# Side-chain changes in a nanobody designed against RsfS

Target, ribosomal silencing factor RsfS from unclassified Candidatus Bipolaricaulota (possibly one domain): MHIIEDKKGTHPVILDMRDTTIPTSWFLIAEGEHPLHVRALAEELLEKLPLEPSHLEGLTEGRWVLLDYGGVVIHLFEREARSFYDLEGLWSDKVVPNPE

Starting nanobody: QVQLQESGGGLVQAGGSLRLSCTYSGQTSYIVLLGWFRQAPGKERETVATISVGRGITQYADAVKGRFTISRDNAKDTVYLEMNSLKPEDTAVYYCASIGILKGPGGFDNWGQGTQVTVSS

The predicted pose of the binder on its target:
Amino acid sequence: MHIIEDKKGTHPVILDMRDTTIPTSWFLIAEGEHPLHVRALAEELLEKLPLEPSHLEGLTEGRWVLLDYGGVVIHLFEREARSFYDLEGLWSDKVVPNPE
Amino acid sequence: QVQLQESGGGLVQAGGSLRLSCTYSGQTSYIVLLGWFRQAPGKERETVATISVGRGITQYADAVKGRFTISRDNAKDTVYLEMNSLKPEDTAVYYCASIGILKGPGGFDNWGQGTQVTVSS
């Protein structure tokens, strides 16, 4: 996700979900420092991506925003919530290493 | 879908203890948060306690802190609510609920049928 990578402090991580029972290929997990930052990231994705999400949740509160694009599900968390839900720990064997 | 089934409710005297159990089944790998809720007659349903699946982080309503403990046995697909120092105001139908990964920010999306807890004075 180019938009996410252009934002400092988001710490994006990709999970390879293709071998799971979950009906998507990828999770993209990123964070904002606070709910307004998370909401701004989500609104930028909605504005700039050519697709409409099939499912959008959590935008108003900005603690956890879920954008379902089918092949990719984007999870945007405020920093504390990212640690609380710990999707990266739940699926630690699915984390895609960052390219160097 | 996730199916949730509560058990362990009943009648208990004030100051007593009770343990509720909730067995979950179905698409359980989707679950990221489990919780207990309660609803007294004529009142809105309220959160009692939650536990995250990933790190086992617990959260409690102020009214139950120090008296109730939520815990989880992953091998048995069961979440528990151990209730101690029960008060008449704890009387309610207690519900188990879960948040699934694909609709998670939308709130708890699966609910059990409820189990009655009655605390007599």

All structures and binding effects came from computation, not experiment. Numbering is sequential along each chain, not an antibody scheme.

The site comprised a target loop (T21, I22, P23), a strand surface (F27, E57, W64, L66) and a largely helical stretch (S83 to W91). The binder's CDR1 reached the loop and F84/Y85, CDR2 lay along the helical stretch, and CDR3 covered the strands. Each variant was compared with the template, the best design at that point, and its changes were dropped unless stated otherwise.

## V32I, V53I and L102G

Binder V32 (CDR1) touched target W64 and Y85, V53 (CDR2) touched L90, and L102 (CDR3) touched I22 and P23. When these changes entered the template, predicted binding declined sharply. No reliable pose emerged; losing the leucine's hydrophobic surface may have contributed.

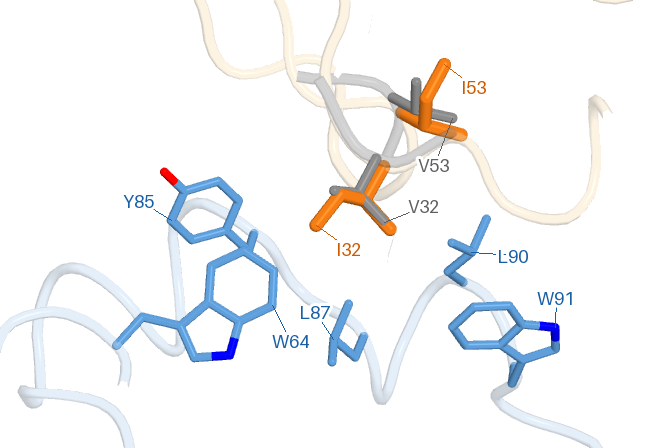
V32I and V53I near target W64, Y85 and L90, with old side chains gray, new ones orange and target residues blue. In every panel, a dashed line is a polar contact in that particular model; the description keeps to bonds found in a majority of the models.

## G54D and L102I

Binder G54 (CDR2) grazed target Y85 and L90, while L102 met I22 and P23. The takeaway was a large predicted deterioration. The complex could not be modelled confidently. Aspartate near target D86, or altered branching at 102, might have been unfavorable.

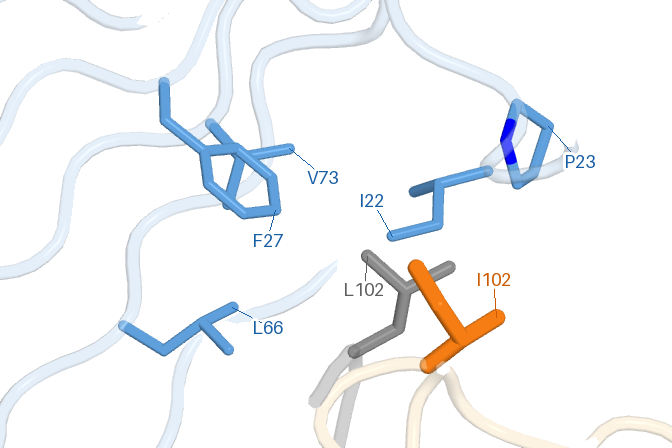
L102I overlaid on the template's pose, near target I22 and P23.

## Y30R and G54A

Binder Y30 (CDR1) hydrogen-bonded to the target T21 backbone and touched I22 and P23; G54 made only glancing contact. This variant was predicted to bind better and became the template. R30 kept the hydrogen bond and I22, A54 reached target D86, and binder P105 gained V65. The added methyl may have filled a small gap, although neither change was isolated.

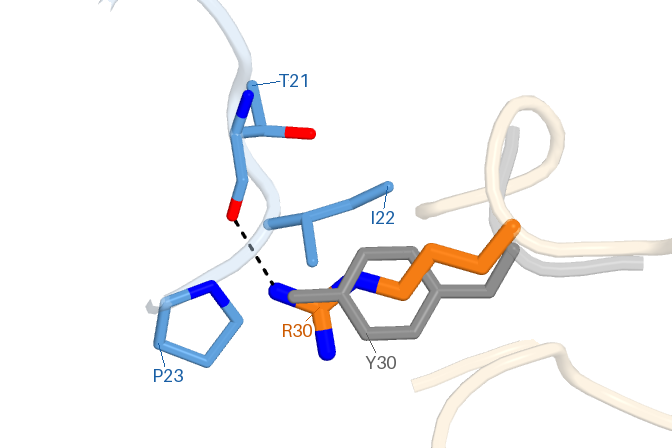
Y30R beside target T21, I22 and P23.

## S29I and R30A

Binder S29 (CDR1) now only brushed target T21 and W91, while R30 held T21 and I22. Predicted affinity showed no real departure from the template. I29 reached target T20, I22 and W91. A30 lost the hydrogen bond, but binder Q27 formed one to the same backbone, so gains and losses may have cancelled.

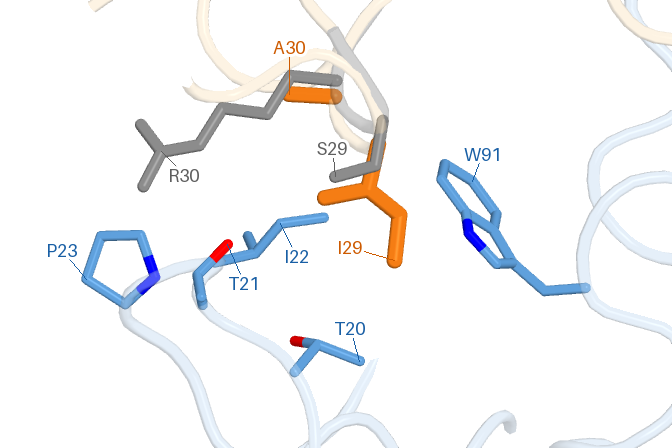
S29I and R30A near target T20, T21, I22 and W91.

## L33I and G104A

Binder L33 (CDR1) rested against target F84, and G104 (CDR3) skimmed W64 and L66. Adopting both changes brought a large predicted loss of binding. No dependable pose was found. Position 33 may need leucine's shape, or 104 glycine's backbone freedom.

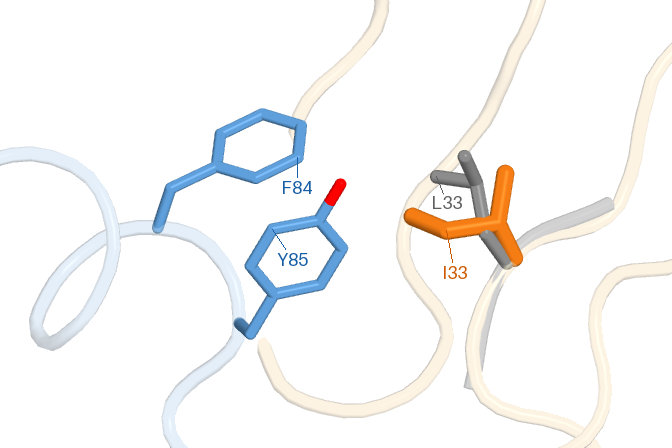
L33I near target F84 and Y85.

## R30E and I57K

Binder R30 engaged target T21 and I22, and I57 (CDR2) lay against F84. With these changes introduced, predicted binding declined. E30 lost the T21 hydrogen bond. K57 kept F84 and bonded to target S83, while binder R55 traded its S83 bonds for a salt bridge with D86. The new polar contacts apparently did not repay those lost.

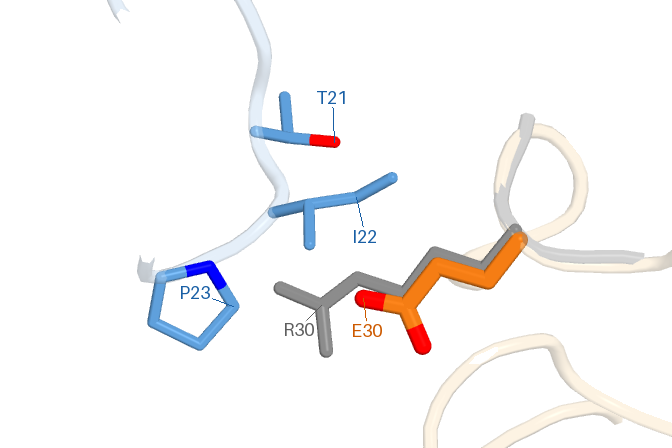
R30E beside target T21, I22 and P23.

## L33Y and V53T

Binder L33 contacted target F84, and V53 lightly touched L90. In the prediction, binding deteriorated greatly. No credible pose remained; both changes brought hydroxyls to hydrophobic surfaces, possibly without bonding partners.

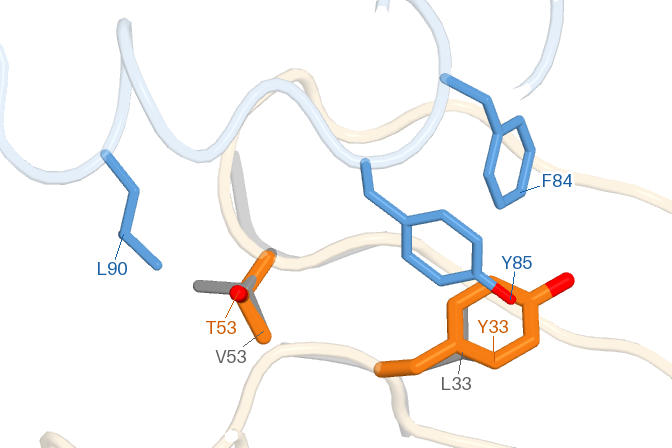
L33Y and V53T near target F84, Y85 and L90.

## R30L and P105S

Binder R30 bonded to target T21, and P105 (CDR3) covered E57, G58, W64, V65 and L66. The variant was predicted to be a far poorer binder. L30 kept only I22, and S105 scarcely reached the strands, suggesting that the proline ring supplied useful surface and rigidity.

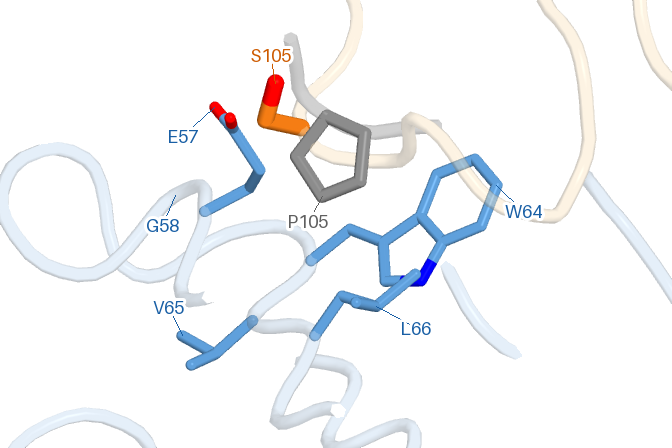
P105S over target E57, W64 and L66.

## L33G and I57D

Binder L33 and I57 both touched target F84. Computed affinity fell far below the template's. G33 lost steady contact, whereas D57 retained F84. Binder S52 and Q59 gained hydrogen bonds, and R55 bridged to target D86 while losing the S83 backbone. These gains probably could not replace hydrophobic cover over F84.

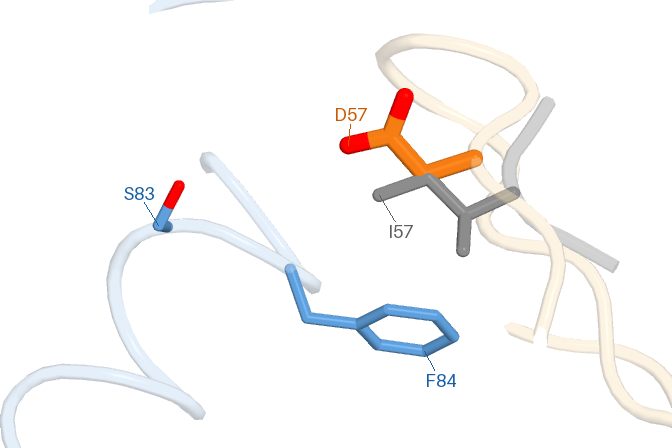
I57D near target S83 and F84.

## R55E and I101Q

Binder R55 (CDR2) bonded to target S83 and touched D86; I101 (CDR3) sat among I22, F27, W64, H75, L87 and W91. Together the changes caused a large predicted loss of binding. The pose became uncertain, plausibly because an acid faced D86 and an amide entered a mostly hydrophobic pocket.

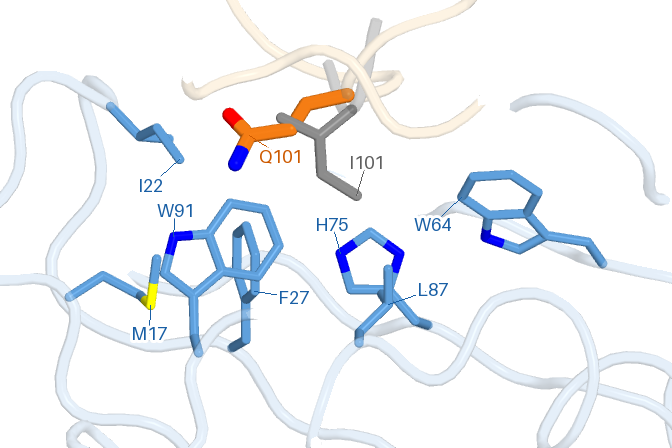
I101Q overlaid on the template's pose, among target F27, W64, L87 and W91.

## I101V and D109N

Binder I101 occupied that pocket, while D109 (CDR3) had no persistent target contact. When both were changed, predicted binding improved, and this variant became the template. V101 kept target F27, L87 and W91; N109 stayed off the interface. Binder R30 gained P23, L102 gained F27, and the G106 backbone bonded to target E57. Valine may have let CDR3 settle closer, though removing a negative charge could also have helped.

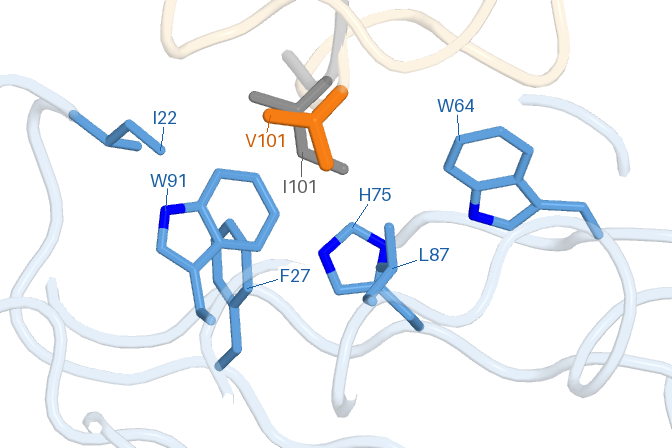
I101V among target F27, L87 and W91.

## V53F and V101F

Binder V53 grazed target L90, and V101 met F27, L87 and W91. The upshot was much weaker predicted binding. No trustworthy pose was obtained, perhaps because one or both rings were too bulky.

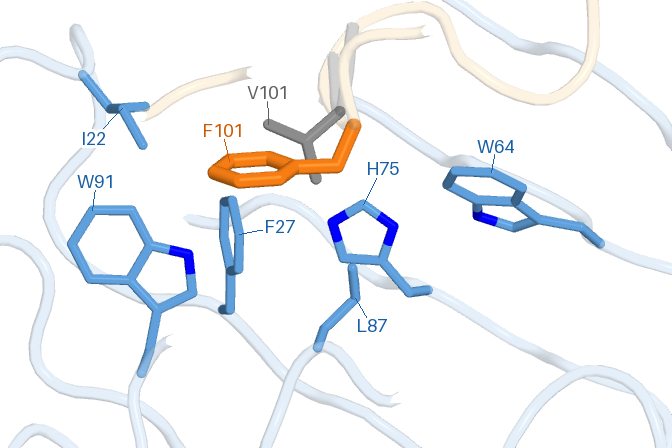
V101F among target F27, W64, L87 and W91.

## V32I and P105A

Binder V32 touched target W64 and Y85, and P105 touched E57, W64 and L66. This was likely a poorer binder, according to the prediction. I32 added target L87, while A105 gained a backbone hydrogen bond to E57 but lost L66. Losing the ring may have outweighed the gains.

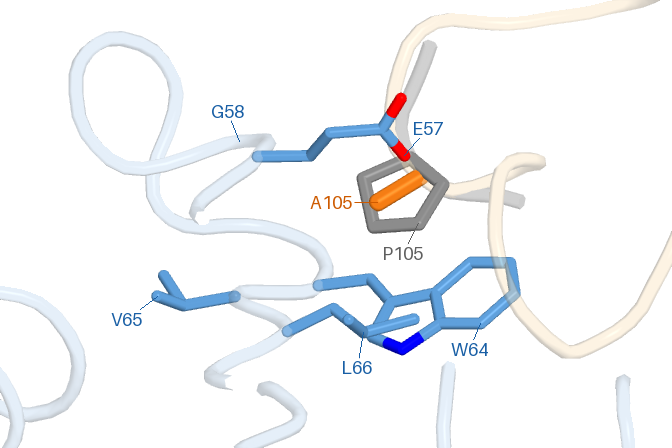
P105A over target E57, W64 and L66.

## R55Q, V101S and P105W

Binder R55 held target S83 and D86, V101 occupied the pocket, and P105 lay on the strands. Predicted affinity declined steeply. With no reliable pose and all these anchors altered together, the cause could not be assigned.

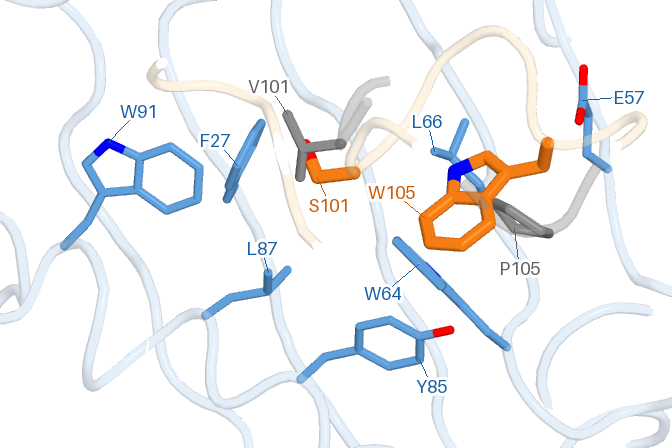
P105W and V101S overlaid on the template's pose, near target F27, E57, W64 and W91.

## I31A and P105A

Binder I31 (CDR1) brushed target L90, and P105 contacted E57, W64 and L66. Taking on both alanines produced a large predicted loss. A31 still brushed L90, and A105 again lost L66. The contacts did not explain the size of the drop; I31 may have supported its own loop.

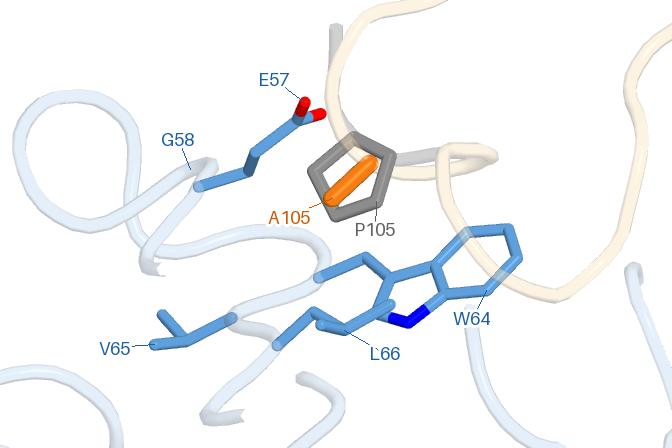
P105A near target E57, W64 and L66.

## S29Y, I99S and G100D

Binder S29 hydrogen-bonded to target T21. In CDR3, I99 grazed Y85 and G100 made no lasting contact. With these changes, predicted binding improved, and the variant became the template. Y29 lay against target T20, I22 and W91 and hydrogen-bonded to W91; S99 and D100 had no steady contacts. Binder R30 exchanged P23 for I22, V32 lost Y85, and P105 lost L66. Tyrosine's combination of ring and hydroxyl was a plausible but unisolated source of the gain.

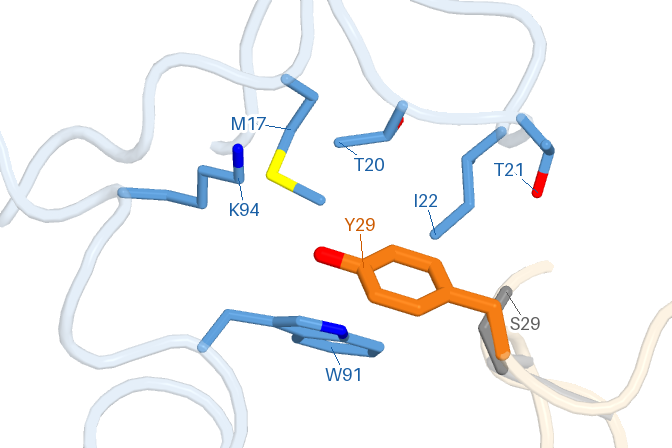
S29Y near target T20, I22 and W91.

## Y29H, R30F and G104P

Binder Y29 engaged target T20, I22 and W91, R30 touched I22, and G104 skimmed W64 and L66. The result was a severe deterioration in modelled binding. H29 bonded to target T21 but lost W91, F30 added P23, and P104 touched E57. Losing W91 or constraining CDR3 may have been responsible.

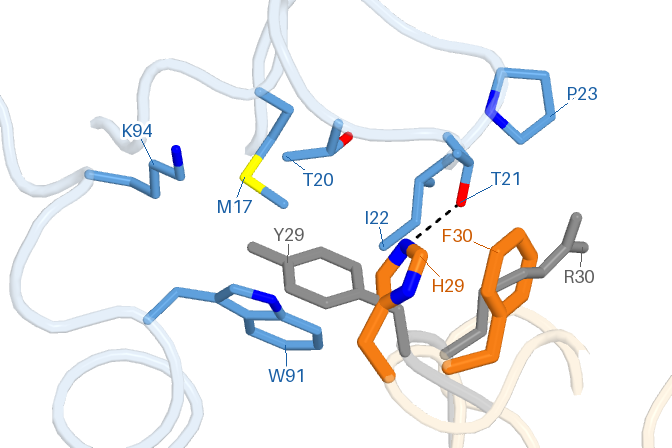
Y29H and R30F near target T21, I22, P23 and W91.

## A54V and G104H

Binder A54 sat against target D86 and L90, and G104 lay lightly over W64 and L66. The variant was expected to be a much poorer binder. It lacked a convincing pose, suggesting limited room at one or both positions.

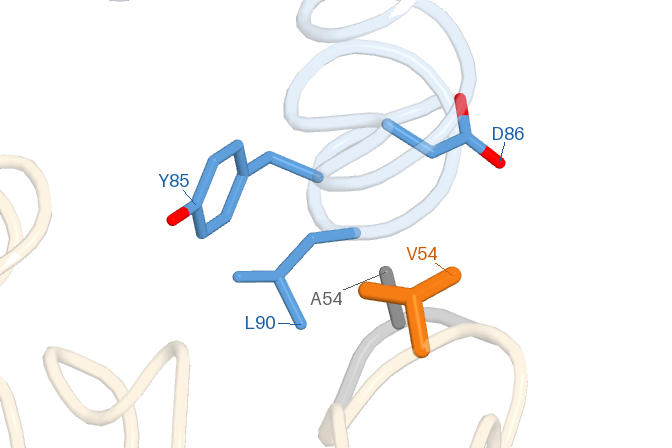
A54V near target Y85, D86 and L90.

## L33F and P105E

Binder L33 touched target F84 and Y85, and P105 touched E57, G58 and W64. Computed affinity dropped far below the template's. F33 kept both neighbors. E105 contacted W64, formed a salt bridge with target R63 and bonded to Y85, but left E57 and G58. The new bonds apparently did not offset losing proline or enlarging residue 33.

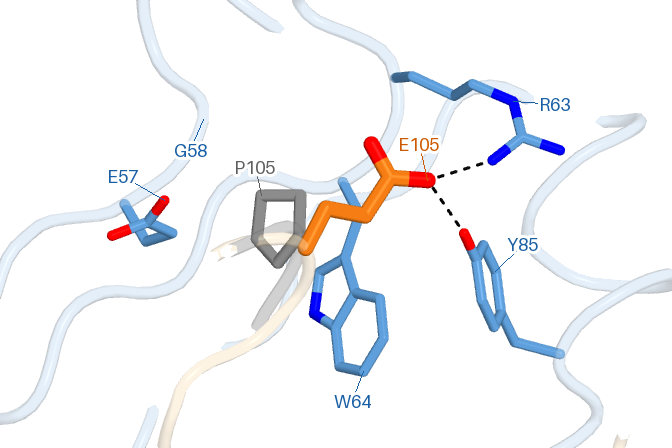
P105E near target E57, R63, W64 and Y85.

## The final design

The best design carried S29Y, Y30R, G54A, I99S, G100D, I101V and D109N. It had a confidently modelled interface and was predicted to bind far better than the start.

Final sequence: QVQLQESGGGLVQAGGSLRLSCTYSGQTYRIVLLGWFRQAPGKERETVATISVARGITQYADAVKGRFTISRDNAKDTVYLEMNSLKPEDTAVYYCASSDVLKGPGGFNNWGQGTQVTVSS

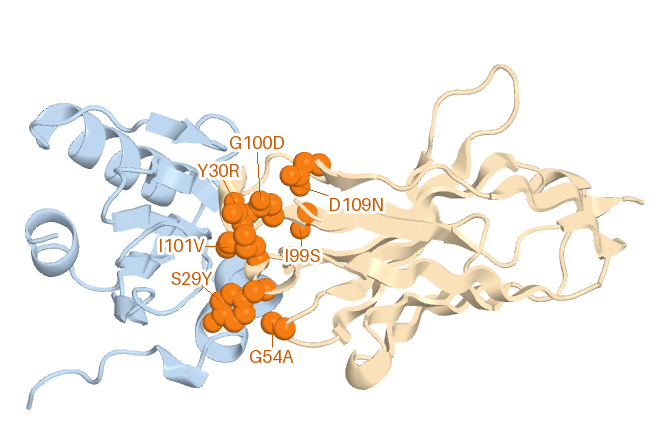
The final complex, with the target pale blue, the binder pale orange and side chains differing from the start as orange spheres.

## What the target wants from a binder

The predictions favored a compact hydrophobic residue, best V101, in the target's F27/L87/W91 pocket, with binder L102 covering I22 and P23 and P105 on the E57/W64 strands. They favored binder L33 and I57 against target F84, a small A54 near D86, R55 bonding to S83, and Y29 reaching W91 with R30 beside it.

Because changes were always combined, individual preferences remain inferences. The predictions disfavored variants with polar or aromatic residues at binder position 101, valine or aspartate at 54, or any tested replacement of L33, V53, R55, I57, L102, G104 or P105. New hydrogen bonds and salt bridges did not rescue variants that gave up these side chains.